The surface this minibinder covers on WD repeat-containing protein 73, from Colubroidea, runs from a loop near the start of the target chain, along an exposed strand edge, and onto a neighbouring hydrophobic patch. The binder pairs one of its own strands with that edge and rests a helix against the loop.

Target sequence, possibly one domain of the protein: MDSLRLYNDLHLFELPGPTRVIEWIGDQRICVAAYENGSTNEILQLLLPPRLLAKQNKGLCPERDFKVERGGICDRPIYRLKHVPGTSLLVTSGPPDSGLQVWCMEPDETDMIKLLSVISPTKTEDTSWSKIATSCAKPACVLHGQRISNLQMTEIESEKSLWVAGRQFV

Starting binder: MKVYEARDLDGKIVYLSEEEVKELEEIIKERKKSNGPYLMILRKGDTIIYIRVSPNGLDVKYREN

Modelled complex:
């Protein structure tokens, strides 16, 4: 009844400051965003330590550090970040309004997460930042709003509103 | 019976026993070097979970049976 083996792959990563957003990208990668200091609104893509194949007879390699693979600078606080599964797209949300930002993590010769597009703020009385959820359907969509009564579905590439709560769409 | 809720990387709930939480808290006491926030990532069986760690301990939610 000893459970010590359950934690063979335990990693403890010190964060540079308060982090509200953690999003699994897959393939041993996560995205994190800091939001508390308005002067450093960063999105970081981290590679978790590789699954070390410590079956070799030599001592462990000291590869315990998370690696920052790429990053992006956001001009607003990031309160939500969601990956669009099966793509290199991220969607972020944060004050001062309900607009969303779409980012590309596509591997290229730069180490940048690049702002690709902006989904304009909704024209409602509630102008606060939106909660978001992404869809793996094709084409890629994001569900966004502040509450159930004002949710909206938007197609990411076209920025077309497909569905709005309280209104009927086809 | 006392259980605690954590999340896997997909956001699904993973349950930890009180004994598991105590064990993780001991590991943190031995390994942390500052009062700064940490992210703990660990494997439980085939599931990878993450737990935020504050100066007050593990960010896990108590659940009654």
């Amino acid at each position: 009844m000893d459970s010590l083996r359950l934690y063979n792959d335990l990693h403890l990563f010190e964060l540079p400051g308060p982090t509200r957003v953690i999003e699994w990208i897959g393939d041993q990668r996560i995205c994190v965003a800091a939001y508390e200091n308005g002067s450093t609104n960063e999105i970081l893509q981290l590679l978790l330590p590789p699954r070390l194949l410590a079956k070799q007879n030599k001592g462990l390699c000291p590869e315990r550090d998370f690696k920052v693979e790429r990053g992006g600078i956001c001009d607003r606080p990031i309160y939500r970040l969601k990956h669009v599964p099966g793509t290199s797209l991220l969607v972020t949300s944060g004050p001062p309004d309900s607009g969303l930002q779409v980012w590309c993590m596509e591997p290229d010769e730069t180490d940048m997460i690049k702002l690709l597009s902006v989904i304009s703020p909704t024209k409602t009385e509630d102008t606060s930042w939106s909660k978001i959820a992404t869809s793996c359907a094709k084409p890629a969509c994001v569900l966004h709003g502040q509450r159930i009564s004002n949710l909206q579905m938007t197609e990411i590439e076209s920025e077309k509103s497909l569905w709005v709560a309280g209104r009927q769409f086809v | 019976m006392k259980v605690y809720e954590a999340r896997d990387l997909d956001g699904k709930i993973v349950y930890l026993s009180e004994e598991e939480v105590k064990e993780l808290e001991e590991i943190i006491k031995e390994r942390k070097k500052s009062n700064g926030p940490y992210l703990m990532i660990l494997r439980k069986g085939d599931t990878i979970i993450y737990i935020r760690v504050s100066p007050n301990g593990l960010d896990v939610k108590y659940r009654e049976n």

All structures and binding effects here are computed, and only experiments could confirm them. Each candidate makes replacements in the template, meaning the best binder so far.

Q: Would I regret ordering leucine 9 to arginine with tyrosine 50 to histidine?

A: No, predicted binding improves greatly. In a binder loop, Arg9 keeps leucine's contact with target Trp24 and adds a salt bridge to target Asp27 and a hydrogen bond to its backbone. On a binder strand, His50 still touches target Ile22 and now hydrogen-bonds to Trp24. Adding polar bonds while keeping the packing probably explains the gain, though the two replacements cannot be separated. This candidate becomes the template.

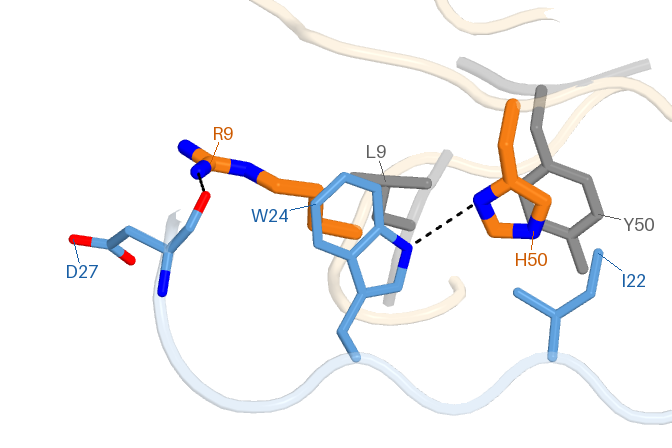
Leucine 9 to arginine and tyrosine 50 to histidine near target Ile22, Trp24 and Asp27, with old side chains gray, new ones orange and target residues blue. Each close-up shows one of several predicted models, with close polar atoms joined by dashes; the discussion ignores those that don't recur across predictions.

Q: True or false: aspartate 8 to serine, arginine 9 to serine, lysine 33 to tryptophan and isoleucine 41 to glutamate together favor binding.

A: False; predicted binding is far worse, and no reliable complex emerges. The template's Ile41, on the pairing strand, sits among target Trp24, Ile30, Leu52 and Phe66, where burying a charge is probably costly. Serine is also unable to reproduce the salt bridge from binder Arg9. Binder positions 8 and 33 have little contact to lose.

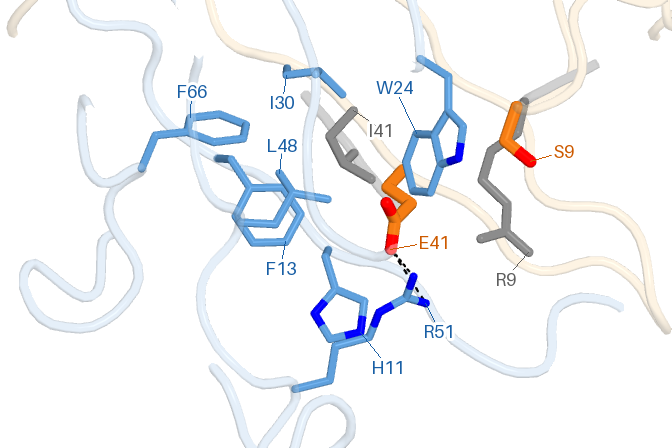
Isoleucine 41 to glutamate and arginine 9 to serine, with target Trp24, Ile30 and Phe66.

Q: After lysine 32 to arginine, methionine 40 to leucine, leucine 42 to phenylalanine and arginine 52 to asparagine, does binding go down?

A: No, it is predicted to stay about level. Binder Leu40 and Phe42 preserve the hydrophobic contact with target Leu10, while Arg32 only grazes target Leu12. Binder Asn52 gives up target Arg20 and Ile22 but still bonds to the Thr19 backbone, suggesting that the long arginine is dispensable. The template stays.

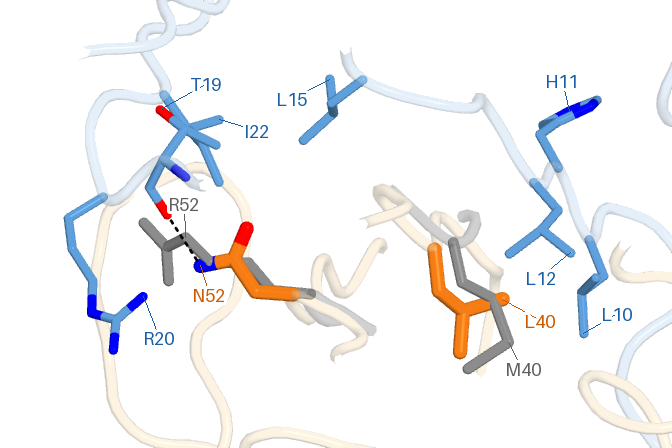
Arginine 52 to asparagine and methionine 40 to leucine, with target Leu10, Leu12, Thr19 and Arg20.

Q: Are isoleucine 27 to phenylalanine and isoleucine 48 to methionine a pair I'd regret ordering?

A: Probably; modelled binding gets worse. On the binder helix, Phe27 adds target Leu4 to its contacts with Tyr7 and Leu10. On a binder strand, however, Met48 only brushes target Trp24, against which isoleucine sits snugly. That looser fit may outweigh the extra helix contact.

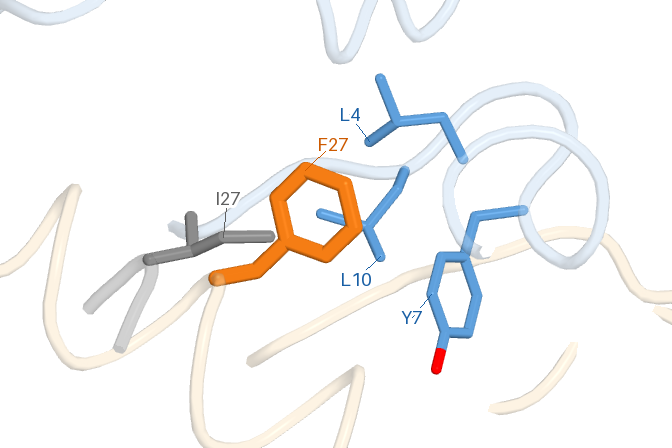
Isoleucine 27 to phenylalanine, with target Leu4, Tyr7 and Leu10.

Q: True or false: relative to the template, arginine 9 to methionine with serine 34 to tyrosine favors binding.

A: False; computed binding falls sharply. Binder Met9 lies against target Trp24 and Asp27 but offers neither the salt bridge nor the hydrogen bond. In another binder loop, Tyr34 trades a hydrogen bond to target Glu14 for simple contact. Both acidic sites seem to want a bonding partner more than bulk.

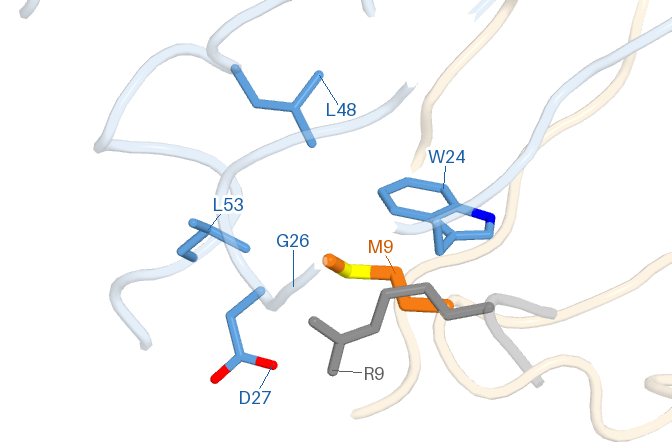
Arginine 9 to methionine, with target Trp24, Gly26 and Asp27.

Q: Does binding drop after arginine 9 to threonine, leucine 42 to methionine, arginine 43 to lysine and aspartate 59 to glutamate?

A: Yes, it is predicted to drop. Binder Thr9 keeps target Trp24 but loses Asp27, and binder Lys43, though still positive, loses the salt bridge to target Asp9 and the bonds to the Leu52 and Leu53 backbone. Binder Met42 gains target Tyr7, apparently too little to compensate, and position 59 stays off the interface.

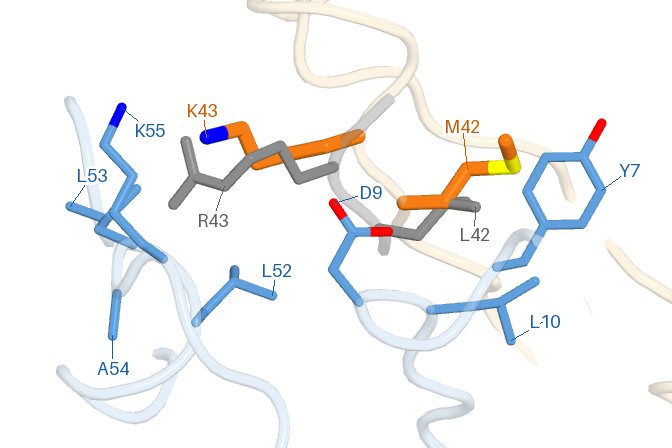
Arginine 43 to lysine and leucine 42 to methionine, with target Tyr7, Asp9, Leu10 and Leu52.

Q: Would I be sorry to order glutamate 23 to asparagine with arginine 43 to valine?

A: Not really; expected binding is about the same. Binder Asn23 slips off target Tyr7. Binder Val43 loses the salt bridge to target Asp9 but pairs its backbone with Asn8 and Asp9 and touches Leu52. The longer strand pairing may offset the losses. The template is unchanged.

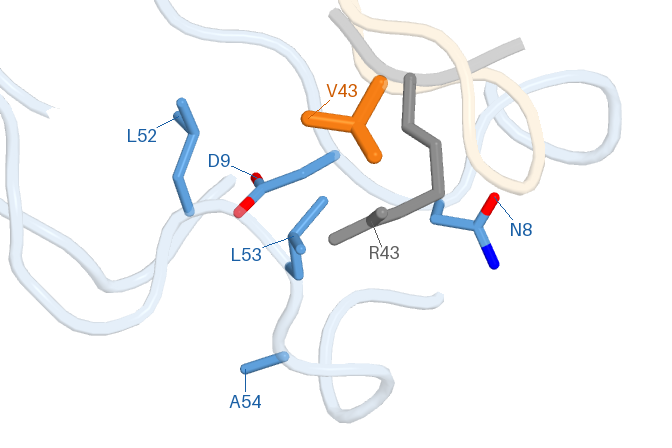
Arginine 43 to valine, with target Asn8, Asp9 and Leu52.

Q: True or false: isoleucine 27 to leucine with serine 34 to methionine strengthens binding.

A: False; it is predicted to weaken. Binder Leu27 keeps target Leu10 but exchanges Tyr7 for Leu60. Binder Met34 has no hydroxyl to offer target Glu14 and makes no lasting contact. Either change could account for the decline.

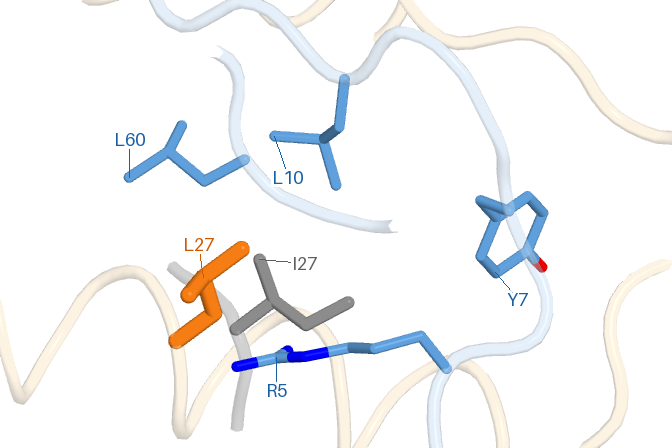
Isoleucine 27 to leucine, with target Tyr7, Leu10 and Leu60.

Q: After proline 37 to leucine, isoleucine 48 to serine, histidine 50 to asparagine and arginine 52 to tyrosine, does binding go down?

A: Yes, modelled binding goes down. Binder Leu37 keeps the backbone bond to target Leu15, and Tyr52 lies against target Leu15, Arg20 and Ile22. But the small binder Ser48 hardly reaches target Trp24, and Asn50, while still bonded to that tryptophan, leaves target Ile22. Thinner cover over this hydrophobic patch is a plausible cause.

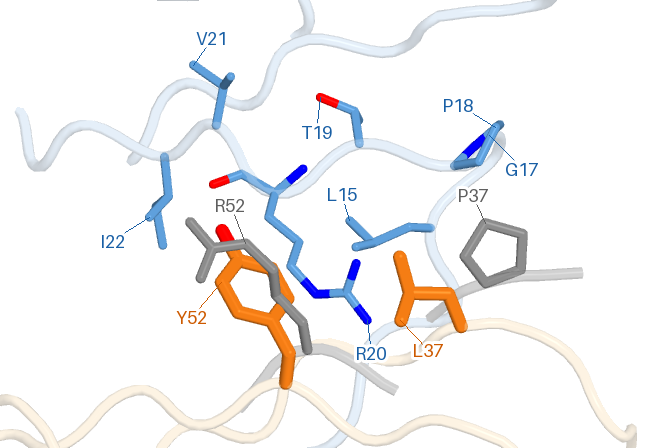
Proline 37 to leucine and arginine 52 to tyrosine, with target Leu15, Pro18, Arg20 and Ile22.

Q: Would I regret ordering arginine 9 to valine, arginine 31 to leucine, isoleucine 41 to threonine and leucine 42 to glutamine?

A: Probably; predicted binding is much worse, and the binder cannot be placed with confidence. In the template, Ile41 fills the hydrophobic patch and Leu42 touches target Leu10, so polar side chains likely suit both poorly. Valine also cannot replace the salt bridge to target Asp27. Binder Arg31 has no stable contact in this template.

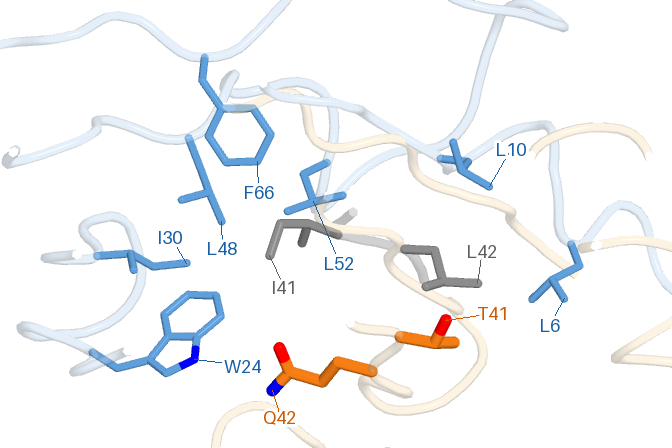
Isoleucine 41 to threonine and leucine 42 to glutamine, laid onto the template's pose, with target Leu10, Trp24, Leu52 and Phe66.

Q: True or false: serine 34 to threonine, isoleucine 41 to valine and leucine 42 to phenylalanine together favor binding.

A: True, predicted binding improves. Binder Thr34 keeps the hydrogen bond to target Glu14 and, with its extra methyl, also packs against it. Binder Val41 leaves target Trp24 and Ile30 but holds Leu52, Phe66 and the backbone bond to His11. Binder Phe42 spans target Tyr7 as well as Leu10. The same phenylalanine appears in an earlier, neutral candidate, so any benefit may depend on its neighbours. All three replacements enter the template.

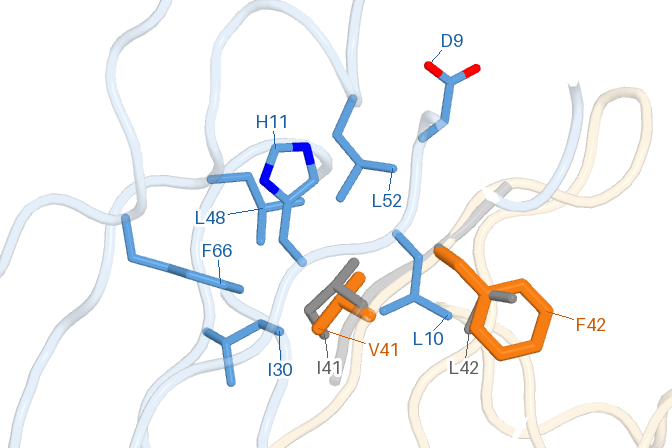
Isoleucine 41 to valine and leucine 42 to phenylalanine, with target Leu10, His11, Leu52 and Phe66.

Q: Does binding fall after glutamate 25 to asparagine, isoleucine 28 to valine, methionine 40 to alanine and arginine 43 to histidine?

A: No, it is predicted to rise instead. Binder His43 trades a bond to the target Leu52 backbone for packing on that residue and hydrogen bonds with target Asp9. Binder Ala40 withdraws from target Leu10 and Leu12, and Val28 on the helix settles onto them, while Asn25 makes no stable contact.

Elsewhere on the helix, binder Glu20 now bonds to target Tyr7, binder Glu23 to the target Leu6 backbone, and binder Glu30 forms a salt bridge with target Arg5. The small alanine may let the helix sit closer, although no candidate isolates it. This becomes the template.

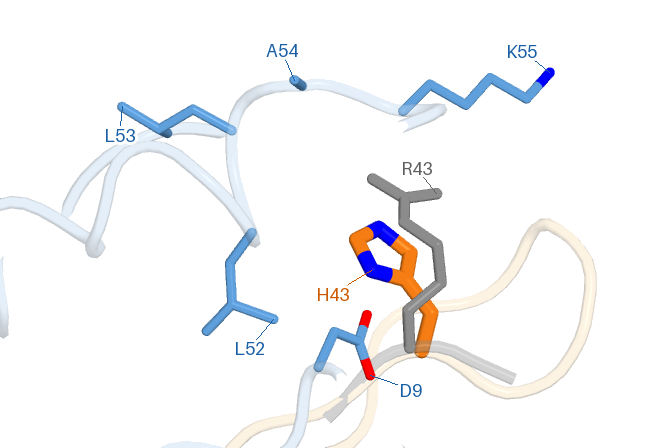
Arginine 43 to histidine, with target Asp9 and Leu52.

Q: Is valine 41 to isoleucine, with histidine 43 to arginine and arginine 52 to asparagine, an order I'd regret?

A: Probably; computed binding gets worse. Binder Ile41 makes the same contacts as valine, and Asn52 exchanges target Ile22 for Pro18 while keeping its bond to Thr19. Binder Arg43 loses histidine's hydrogen bonds to target Asp9 and only skims Leu52, which makes it the likeliest cause.

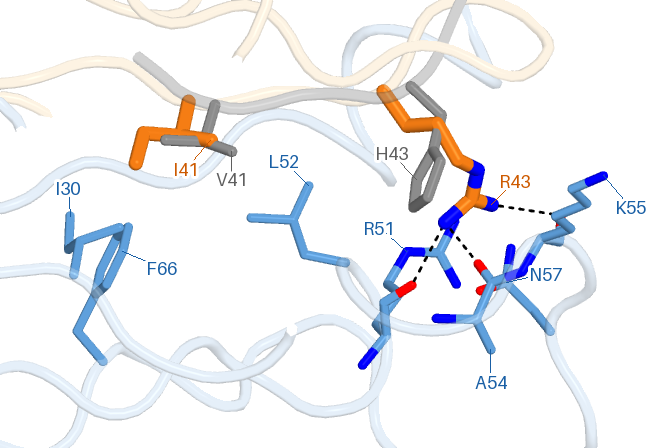
Valine 41 to isoleucine and histidine 43 to arginine, with target Leu52, Ala54 and Phe66.

Q: True or false: glutamate 30 to lysine, alanine 40 to leucine and valine 41 to isoleucine together help binding.

A: False; the prediction is far worse. Binder Lys30 reverses the charge that pairs with target Arg5, and the salt bridge disappears. Binder Leu40 reaches target Leu10 and Leu12, while Ile41 exchanges target Phe66 for Phe13. Binder Glu23 also loses its bond to target Leu6, suggesting a displaced helix.

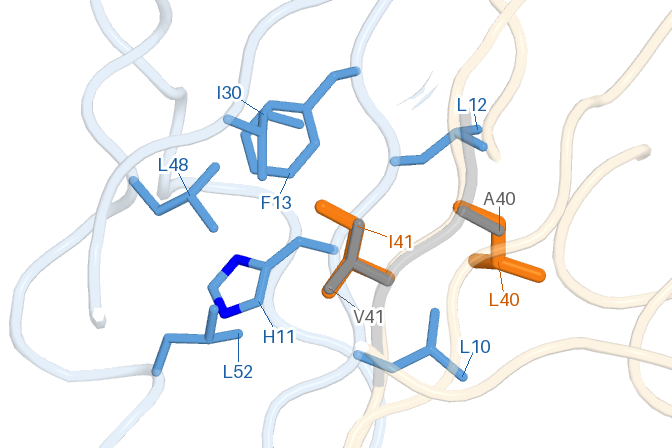
Valine 41 to isoleucine and alanine 40 to leucine, with target Leu10, Leu12, Phe13 and Leu52.

Q: After glutamate 26 to arginine and glutamate 30 to lysine, does binding go down?

A: Yes, predicted binding goes down steeply. In the template, Glu30 pairs with target Arg5 and Glu26 lies just within its reach. Neither new side chain holds any contact, and binder Ile27 loses target Leu10. Turning this face of the helix positive probably repels the target's arginine.

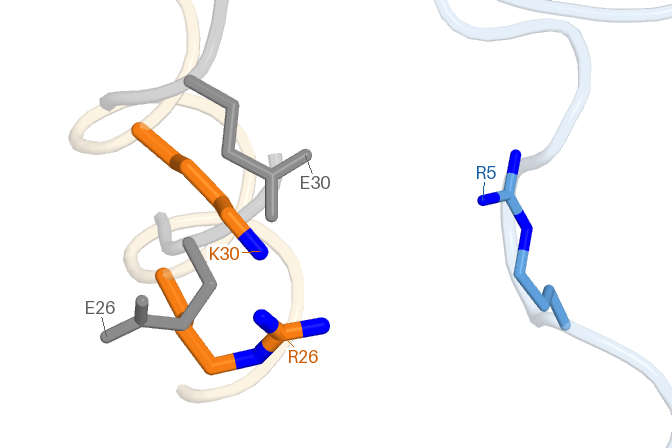
Glutamate 30 to lysine and glutamate 26 to arginine, with target Arg5.

Q: Would I regret ordering glutamate 26 to proline with arginine 31 to phenylalanine?

A: Probably; modelled binding is much weaker. Binder Phe31 touches target Leu12 and Leu60 but cannot make the hydrogen bond that arginine, in this template, gives the Leu10 backbone. Proline lacks a backbone NH and may distort the helix, which would fit the loss of the bonds from binder Glu20 and Glu23.

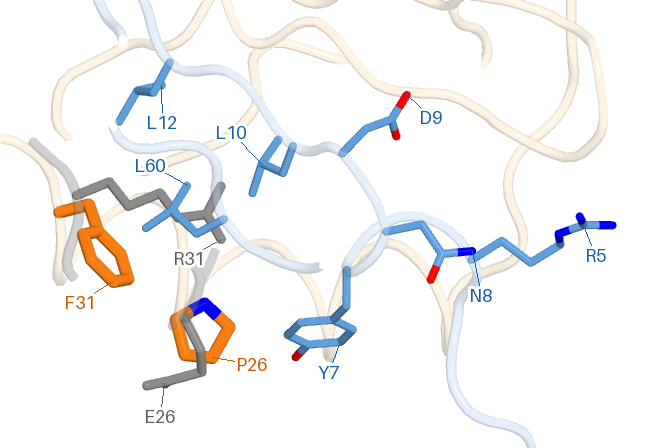
Arginine 31 to phenylalanine and glutamate 26 to proline, with target Arg5, Leu10, Leu12 and Leu60.

Q: True or false: lysine 32 to isoleucine with alanine 40 to leucine favors binding.

A: False; it is predicted to disfavor binding strongly. Binder position 32 only grazes target Leu12 either way. Binder Leu40 takes up target Leu10 and Leu12, but Val28 loses both and Glu23 loses its bond to target Leu6. Leucine at 40 is tolerated in an earlier template, where it replaces methionine; here it seems to crowd out the helix.

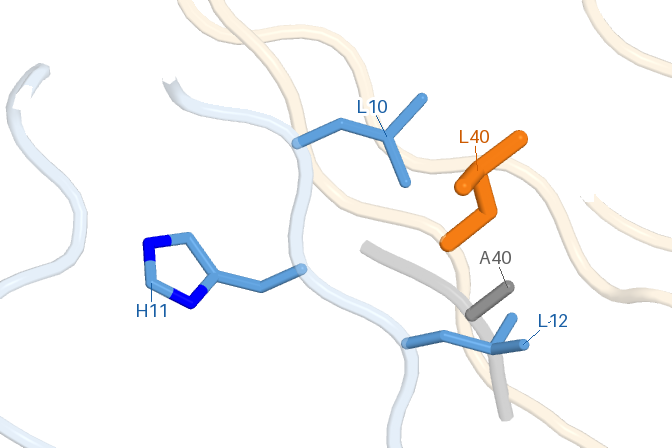
Alanine 40 to leucine, with target Leu10, His11 and Leu12.

Q: Does binding decline after glutamate 20 to tyrosine, glutamate 30 to glutamine and tyrosine 38 to leucine?

A: Yes, a large decline is expected. Binder Tyr20 leaves target Tyr7 for Met1 and Leu6, and the uncharged Gln30 loses the salt bridge to target Arg5. On the pairing strand, Leu38 touches only target Glu14, whereas tyrosine's broad ring also covers Leu12 and Phe13. All three losses may contribute.

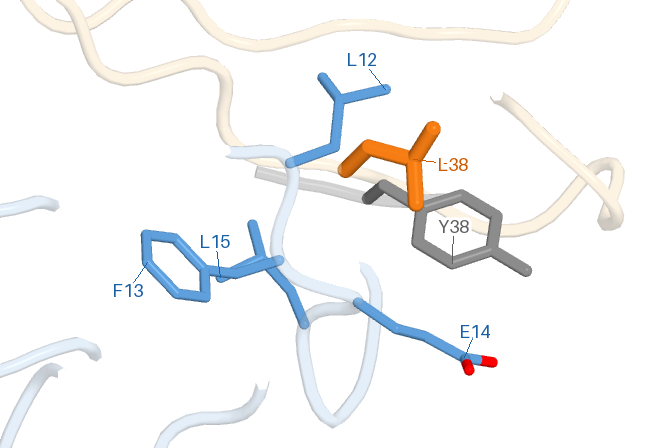
Tyrosine 38 to leucine, with target Leu12, Phe13 and Glu14.

Q: Would I be sorry to order glutamate 20 to aspartate with proline 37 to serine?

A: Probably; predicted binding is far worse. Binder Asp20 keeps the charge but appears too short to reach target Tyr7. Binder Ser37 retains the backbone bond to target Leu15 but loses proline's packing against Leu15, Gly17 and Pro18, and may loosen the loop. The salt bridge from binder Asp46 to target Lys55 also goes.

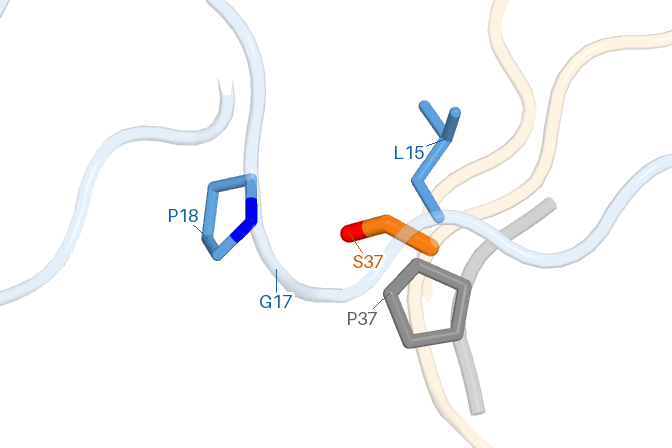
Proline 37 to serine, with target Leu15, Gly17 and Pro18.

The best design carries Arg9, Asn25, Val28, Thr34, Ala40, Val41, Phe42, His43 and His50. It is predicted to bind far better than the starting binder, with a confidently modelled interface.

Final binder: MKVYEARDRDGKIVYLSEEEVKELNEIVKERKKTNGPYLAVFHKGDTIIHIRVSPNGLDVKYREN

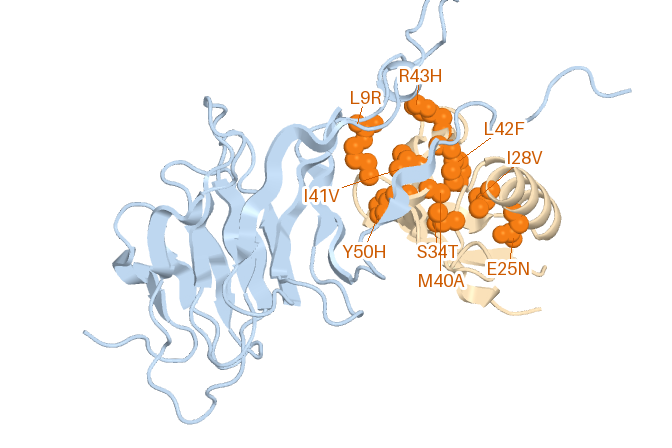
The whole final complex, with the target pale blue, the binder pale orange and side chains that differ from the start as orange spheres.

The predictions favor a binder whose backbone at positions 37, 39 and 41 pairs with target Leu15, Phe13 and His11. Along that stretch they favor proline at 37, aromatic rings at 38 and 42, and hydrophobic side chains at 39 and 41. A small residue at 40 appears to leave room for binder Val28 on target Leu10 and Leu12, while binder Ile48 and His50 cover the patch around target Trp24.

Around this core, the favored design supplies polar partners of suitable charge and reach: Arg9 for target Asp27, Glu20 for target Tyr7, Glu30 for target Arg5, Thr34 for target Glu14 and His43 for target Asp9. Because the replacements come in groups, each individual preference is an inference. Taken together, the predictions argue against polar residues at binder position 41, positive charge at 30, proline within the helix, large side chains at 34, giving up Arg9, and restoring bulk at 40 once the helix has settled against the target.